Student: The target is a TerB family tellurite resistance protein from Flammeovirga.

Target sequence: MLFEKNEKKAVVKVVNDMMLSDGVIDVQEVVYLSLLKKKFKFDDKFIEESKKLTTSDSVSILKGMPDQKKEWVMKILFEMANVDNDFDANEKILLENIRVLIDYKG

Starting binder: MSSSSAGSAAGRRARVRRAMKSPEFQREFRKLERRYFKLADKVEDDPEAFALILRQAGKSALVLRRILRRLQ

Co-folded model of the target and the binder:
């Protein structure tokens, strides 16, 4: 499954925003971004460019994707939120909001 | 004017970044990368398999967390 460049930026933006929601960088978050860098074949400059997207821009891009890509995004966000089997209520709400906003029904 | 940057989110991030440059951290991080990046390449379009790799890598990163605590 090949993501378009703008789709990759939207994914990186959403992942980065979710990781910063508690205001602290954790080592698991660094590891997850490193795996995404390898999967999507981007560098740190691409991450900085992705952060310049607004939330609205990112949601619009993700909403336009086929369901297979949306499913992939939702699964990785779930695993990032549930890393220690400690699924925070705020993260559950954020994931549900993302799912609704990008029009993914599951 | 020097303030208590050690107690702020920015100060904590700076300390974490310095500790992550240590030879011990870098050595262990590269082992984790080699193990999981090869697996991630093999699972192509399987979102469930990639999610499992993320889970395993996150658990393995606990070793890195212990190293960071000791170096701070």
């Amino acid at each position: 499954m090949l993501f378009e460049k703008n789709e990759k930026k939207a994914v990186v933006k959403v992942v980065n925003d979710m990781m910063l929601s508690d205001g602290v960088i954790d080592v698991q978050e660094v590891v997850y971004l490193s795996l995404l860098k390898k999967k999507f074949k981007f560098d740190d400059k691409f991450i900085e460019e992705s952060k310049k997207l607004t939330t609205s821009d990112s949601v619009s891009i993700l909403k336009g994707m086929p369901d297979q890509k949306k499913e992939w995004v939702m699964k990785i966000l779930f695993e990032m939120a549930n890393v220690d089997n400690d699924f925070d209520a705020n993260e559950k709400i954020l994931l549900e909001n993302i799912r609704v906003l990008i029009d993914y029904k599951g | 004017m020097s303030s208590s940057s050690a107690g702020s989110a920015a100060g904590r991030r700076a300390r974490v970044r310095r500790a992550m440059k240590s030879p011990e951290f870098q050595r262990e991080f590269r082992k984790l990368e080699r193990r999981y990046f090869k697996l991630a390449d093999k699972v192509e379009d399987d979102p469930e398999a990639f999610a499992l790799i993320l889970r395993q890598a996150g658990k393995s990163a606990l070793v890195l967390r212990r190293i960071l605590r000791r170096l701070q």

All structures and effects on binding here are computed predictions, presumably reasonable guesses, but not measurements.

Would the binder bind better or worse after p.Ala6Gly, at a helix 1 position with no steady target contact?

Tutor: Neither, it is predicted to be similar, so the starting binder remains the parent. Gly6 has no lasting contact either, although binder Asp41 and Glu44 now rest against target Lys38 and Lys39, respectively.

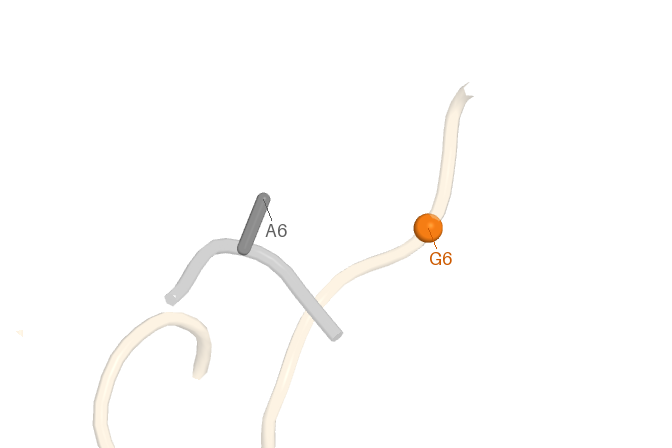
The p.Ala6Gly site has no target residue near enough to draw; close-ups show old side chains in gray, new ones in orange and target residues in blue. Only one of the repeated predictions is pictured each time, with dashes for its possible hydrogen bonds; some don't hold up in repeat predictions, and the text doesn't count them.

Student: Binder Met20 in helix 1 lies against target Val30. I'm curious whether p.Met20Val holds the target more firmly than the parent does.

Tutor: No, less firmly, by prediction. This design has no reliable pose, so its contacts cannot explain the loss.

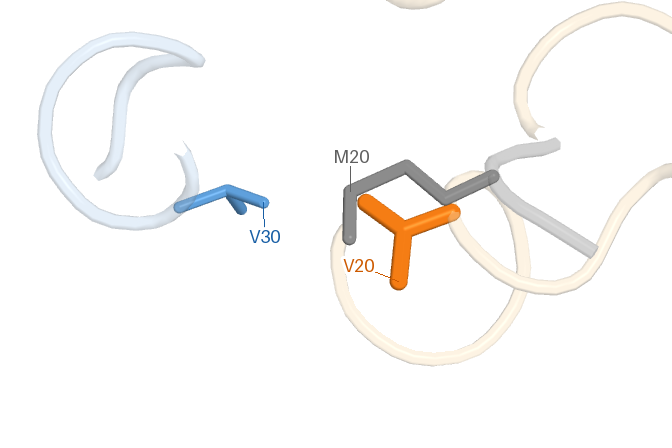
Substitution p.Met20Val with target Val30.

Student: Phe37 in binder helix 2 meets target Ser34, Leu35 and Lys38. Might p.Phe37Tyr make a weaker binder?

Tutor: Not weaker, just equivalent, as modelled. Tyr37 keeps the Leu35 and Lys38 contacts and hydrogen-bonds to Ser34, as does binder Glu33. The added bonds bring no evident benefit, and the parent stays.

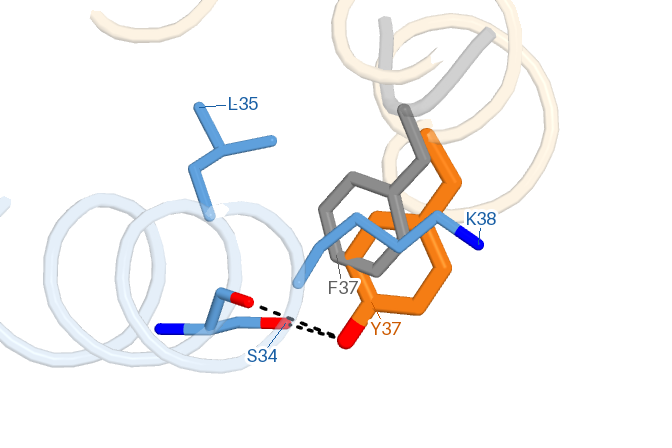
Substitution p.Phe37Tyr with target Ser34, Leu35 and Lys38.

Student: Weaker or stronger: the binder with p.Phe29Tyr? This helix 2 ring only grazes target Val30, Val31 and Ser34.

Tutor: Neither is expected. Tyr29 skims the same residues, so its hydroxyl probably has little to do.

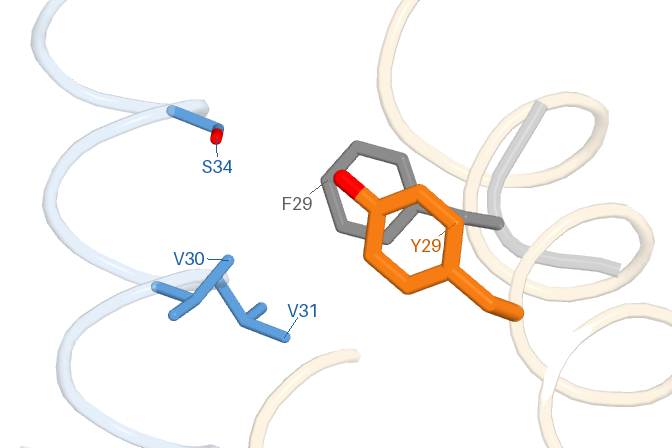
Substitution p.Phe29Tyr with target Val30, Val31 and Ser34.

Student: Would binding be better or worse after p.Phe37Trp, which enlarges the ring against target Ser34, Leu35 and Lys38?

Tutor: Better, the prediction says, and this design becomes the parent. Trp37 keeps only the packing against Lys38, while binder Glu33 gains a hydrogen bond to target Ser34. That bond also appears with Tyr37, without benefit, so the contacts leave the gain unexplained.

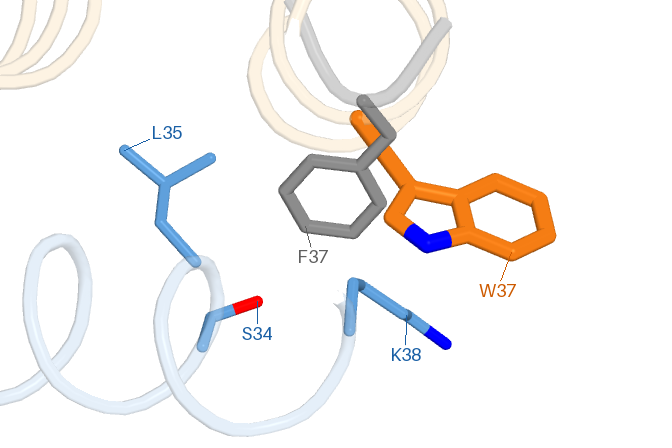
Substitution p.Phe37Trp with target Ser34, Leu35 and Lys38.

Student: Arg12 in binder helix 1 has no stable target partner. Does reversing its charge with p.Arg12Glu leave the target more firmly bound?

Tutor: No, just as firmly, as computed. Glu12 also lacks a partner, which may be why either charge serves. Binder Arg65 gains a salt bridge to target Asp84, but the parent stands.

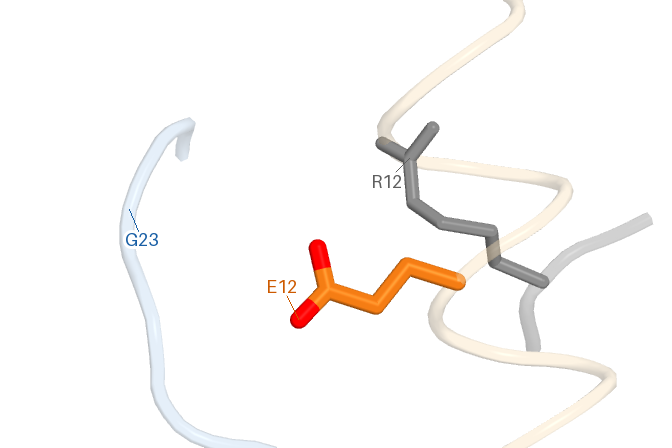
Substitution p.Arg12Glu with target Gly23.

Student: Tyr36 in binder helix 2 brushes target Leu35. I wonder whether p.Tyr36Glu makes a weaker binder.

Tutor: Yes, a weaker binder is predicted, despite some new packing from helix 3. Glu36 makes no steady contact, and a carboxylate is probably a poorer neighbour for the nonpolar leucine than an aromatic ring.

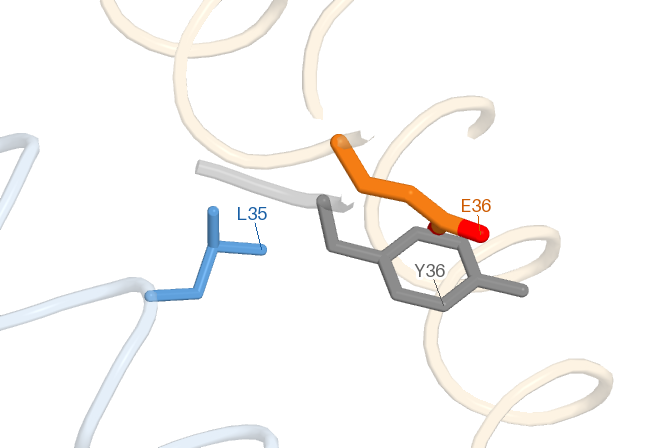
Substitution p.Tyr36Glu with target Leu35.

Student: Weaker or stronger: p.Glu33Asp, shortening the helix 2 side chain that hydrogen-bonds to target Ser34?

Tutor: Weaker, as modelled. Asp33 keeps the bond, while binder Ala61 loses target Gln28 and binder Asp41 gains a salt bridge to target Lys41. Aspartate's shorter reach or lower helix propensity may be responsible.

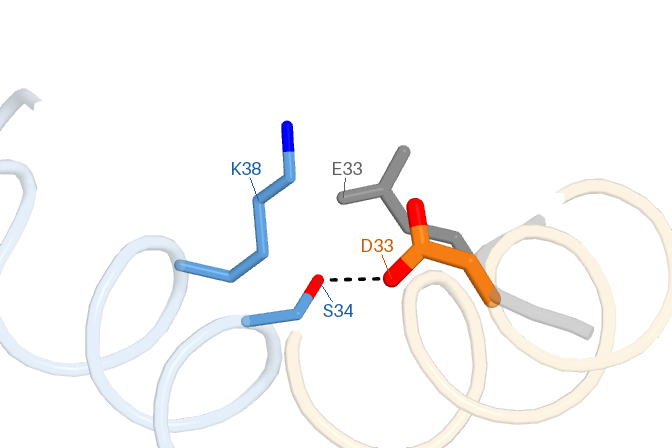
Substitution p.Glu33Asp with target Ser34 and Lys38.

Student: Arg13 in binder helix 1 leans on target Ile25. Would binding be better or worse after p.Arg13Val?

Tutor: Neither, it is expected to be similar. Val13 still meets Ile25, joined by binder Arg17, suggesting that this contact needs only some nonpolar surface.

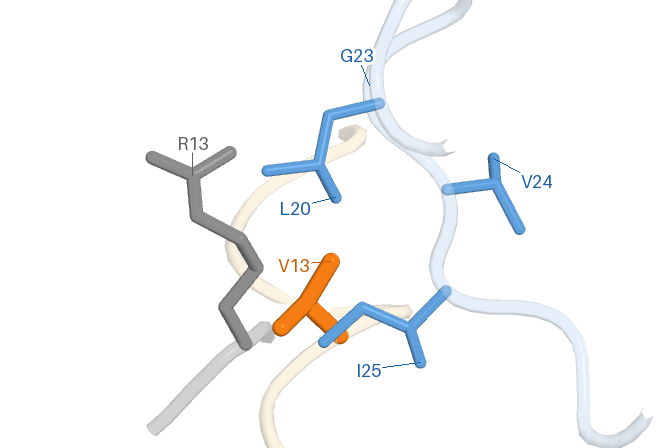
Substitution p.Arg13Val with target Leu20, Gly23, Val24 and Ile25.

Student: In the parent, Arg17 of helix 1 has no persistent target contact. I'm curious whether p.Arg17His grips more firmly.

Tutor: No, just as firmly, by prediction. His17 reaches target Ile25 and binder Arg65 pairs with target Asp84, but these contacts seem to add little.

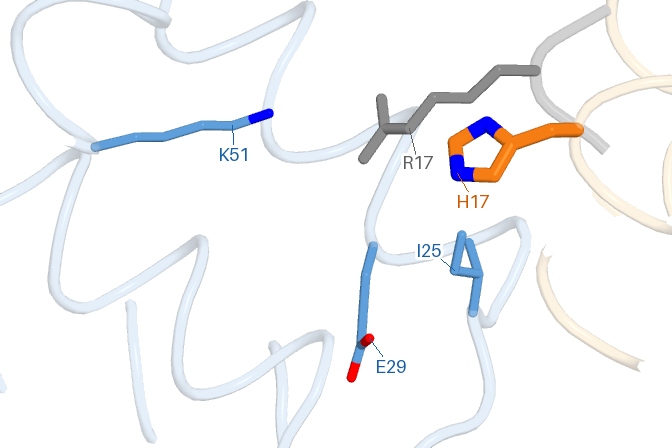
Substitution p.Arg17His with target Ile25, Glu29 and Lys51.

Student: Arg55 in binder helix 3 forms a salt bridge with target Glu79. Can you tell me if p.Arg55Asn makes the binder weaker?

Tutor: Not weaker, just equivalent in the prediction. Asn55 hydrogen-bonds to Glu79, so a neutral donor can apparently stand in for the positive charge.

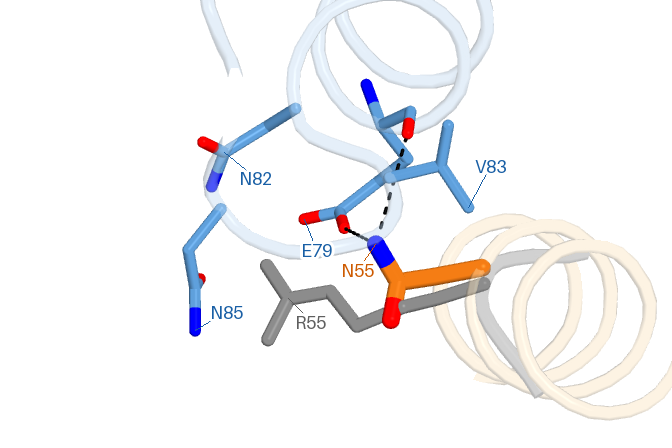
Substitution p.Arg55Asn with target Glu79, Asn82, Val83 and Asn85.

Student: Weaker or stronger: p.Gly58Leu, where helix 3 lightly touches target Gln28, Tyr32 and Val83?

Tutor: Weaker, as computed. Leu58 presses against target Gln28, Val31, Met80 and Val83, but binder Ala61 loses Gln28 and binder Arg65 loses its salt bridge to target Asp26. The added bulk may wedge this stretch of helix away.

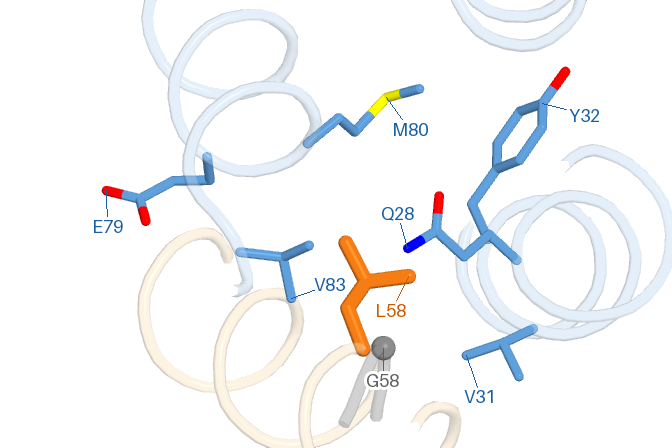
Substitution p.Gly58Leu with target Gln28, Val31, Tyr32, Glu79, Met80 and Val83.

Student: Ala40 in binder helix 2 makes no steady target contact. Would binding be better or worse after p.Ala40Leu?

Tutor: Far better, by prediction, and this design, carrying Trp37 and Leu40, becomes the parent. Leu40 nestles against target Leu35 and Lys38, probably covering nonpolar surface that alanine cannot reach, including the lysine's hydrocarbon stem. Binder Pro47 and Leu54 also gain contacts with target Lys75 and Glu79, respectively.

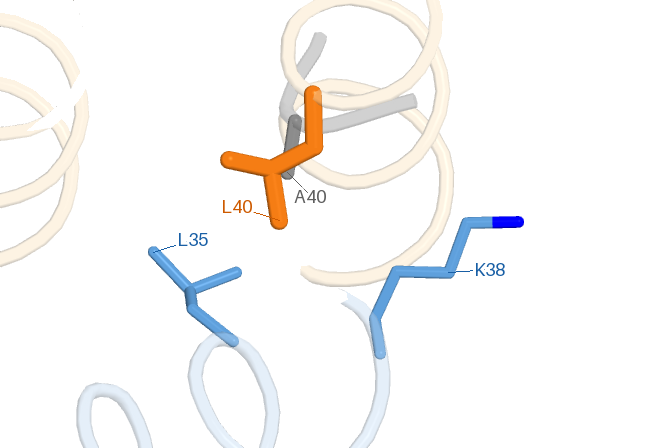
Substitution p.Ala40Leu with target Leu35 and Lys38.

Student: Pro47, early in binder helix 3, sits against target Trp72 and Lys75. Does p.Pro47Arg hold the target more firmly than the parent does?

Tutor: No, less firmly, as modelled. Arg47 meets target Met1, Phe3 and Trp72, and the binder shifts. New contacts form with target Lys39, but binder Leu32 loses target Val31 and binder Trp37 loses target Ser34. The compact, rigid proline may help seat the helices.

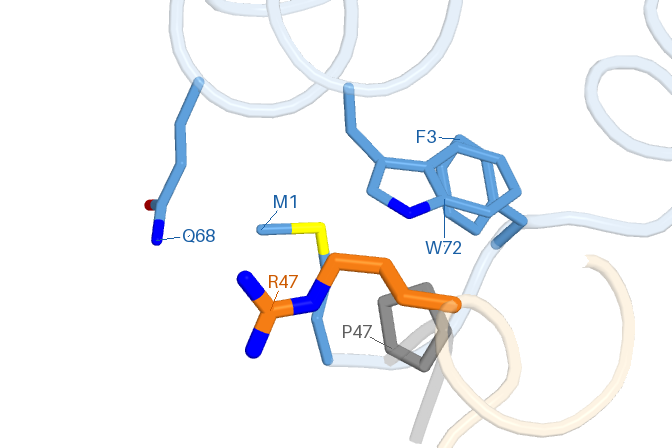
Substitution p.Pro47Arg with target Met1, Phe3, Gln68 and Trp72, the old binder overlaid on the new pose.

Student: The parent's Trp37 touches target Lys38 and hydrogen-bonds to the side chain and backbone of target Ser34. I wonder whether reverting it with p.Trp37Phe makes a weaker binder.

Tutor: Not weaker; predicted to be stronger, in fact, and this is the new parent. Phe37 gives up those bonds and packs against target Leu35 and Lys38. Binder Asp45 switches its hydrogen bond from target Met1 to Trp72, and the backbone of binder Gly58 bonds to target Gln28. Since tryptophan is favored with Ala40, the smaller ring may fit better once Leu40 shares this patch.

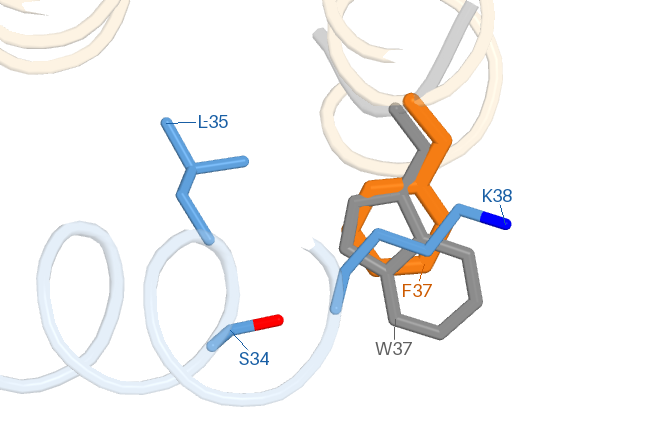
Substitution p.Trp37Phe with target Ser34, Leu35 and Lys38.

Student: Weaker or stronger: p.Leu32Trp, replacing the helix 2 leucine that rests on target Val31?

Tutor: Weaker is the expectation. Trp32 reaches target Leu35 as well as Val31, but binder Phe25 loses target Val27, binder Tyr36 loses Leu35, and binder Asp45 loses its bond to target Trp72. The large ring probably displaces neighbouring contacts.

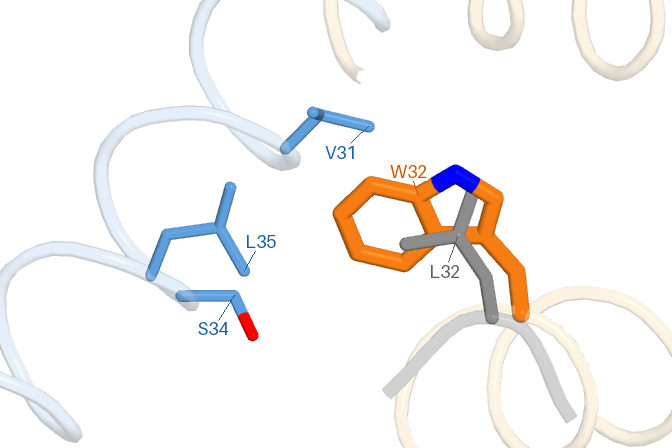
Substitution p.Leu32Trp with target Val31, Ser34 and Leu35.

Student: Leu68 in binder helix 3 covers target Val27. Would binding be better or worse after p.Leu68Ala?

Tutor: Worse, according to the prediction. Ala68 scarcely reaches Val27, likely leaving that hydrophobic side chain more exposed.

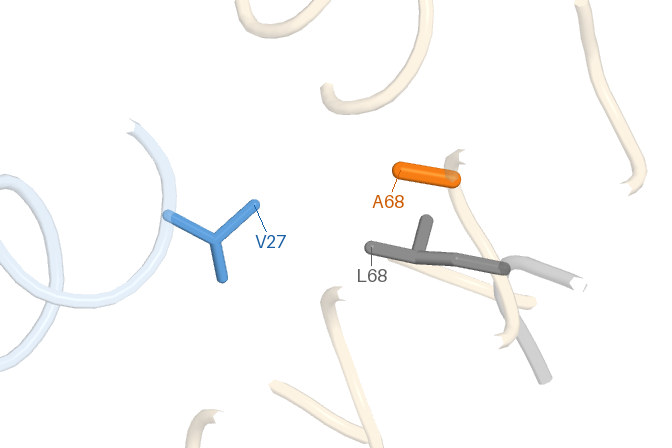
Substitution p.Leu68Ala with target Val27.

Student: Leu62 in binder helix 3 has no regular target partner. I'm curious whether p.Leu62Lys binds more firmly.

Tutor: No, just as firmly, as computed, so the parent is kept. Lys62 also makes no steady contact, and its charge is presumably accommodated by solvent.

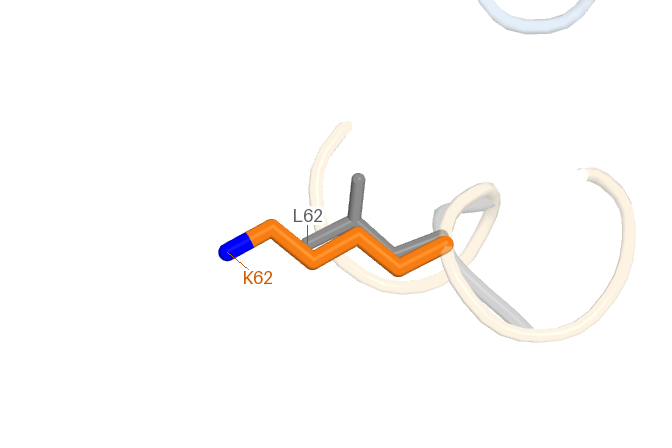
Substitution p.Leu62Lys, with no target residue near enough to draw.

Student: Which design comes out best overall?

Tutor: The one carrying only p.Ala40Leu, since position 37 returns to phenylalanine. It is predicted to bind far better than the start, with a confidently modelled interface.

Its sequence is: MSSSSAGSAAGRRARVRRAMKSPEFQREFRKLERRYFKLLDKVEDDPEAFALILRQAGKSALVLRRILRRLQ

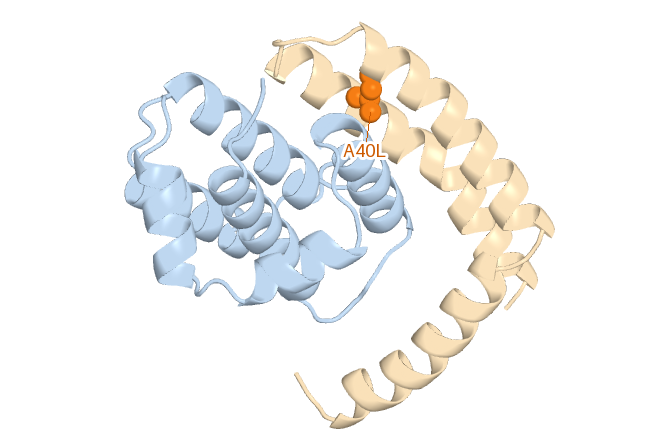
The final complex, with the target pale blue, the binder pale orange and the p.Ala40Leu side chain as orange spheres.

Student: What does this target want from a binder?

Tutor: The predictions favor nonpolar cover along the target helix from Val27 to Lys38. Binder Leu40 against target Leu35 and Lys38 gives the clearest gain, and pairs better with Phe37 than with Trp37. They also favor keeping binder Leu32 on target Val31, Leu68 on Val27, Tyr36 beside Leu35, Glu33 reaching Ser34, and the binder's Met20.

In helix 3, binder Phe50 meets target Leu36, Lys39, Phe40, Trp72 and Ile76, and binder Leu54 meets target Tyr32 and Leu35. Binder Asp41, Glu48 and Arg65 form salt bridges with target Lys38, Lys75 and Asp84, respectively. These binder positions are never varied, so their importance is inferred. Binder positions 6, 12, 13, 17, 29, 55 and 62 tolerate the substitutions tried.

The predictions argue against bulk at binder Gly58 or Leu32, arginine for Pro47, an acid at 36, and shorter side chains at 20, 33 or 68. They favor added hydrophobic bulk where it reaches uncovered target surface without dislodging neighbouring contacts.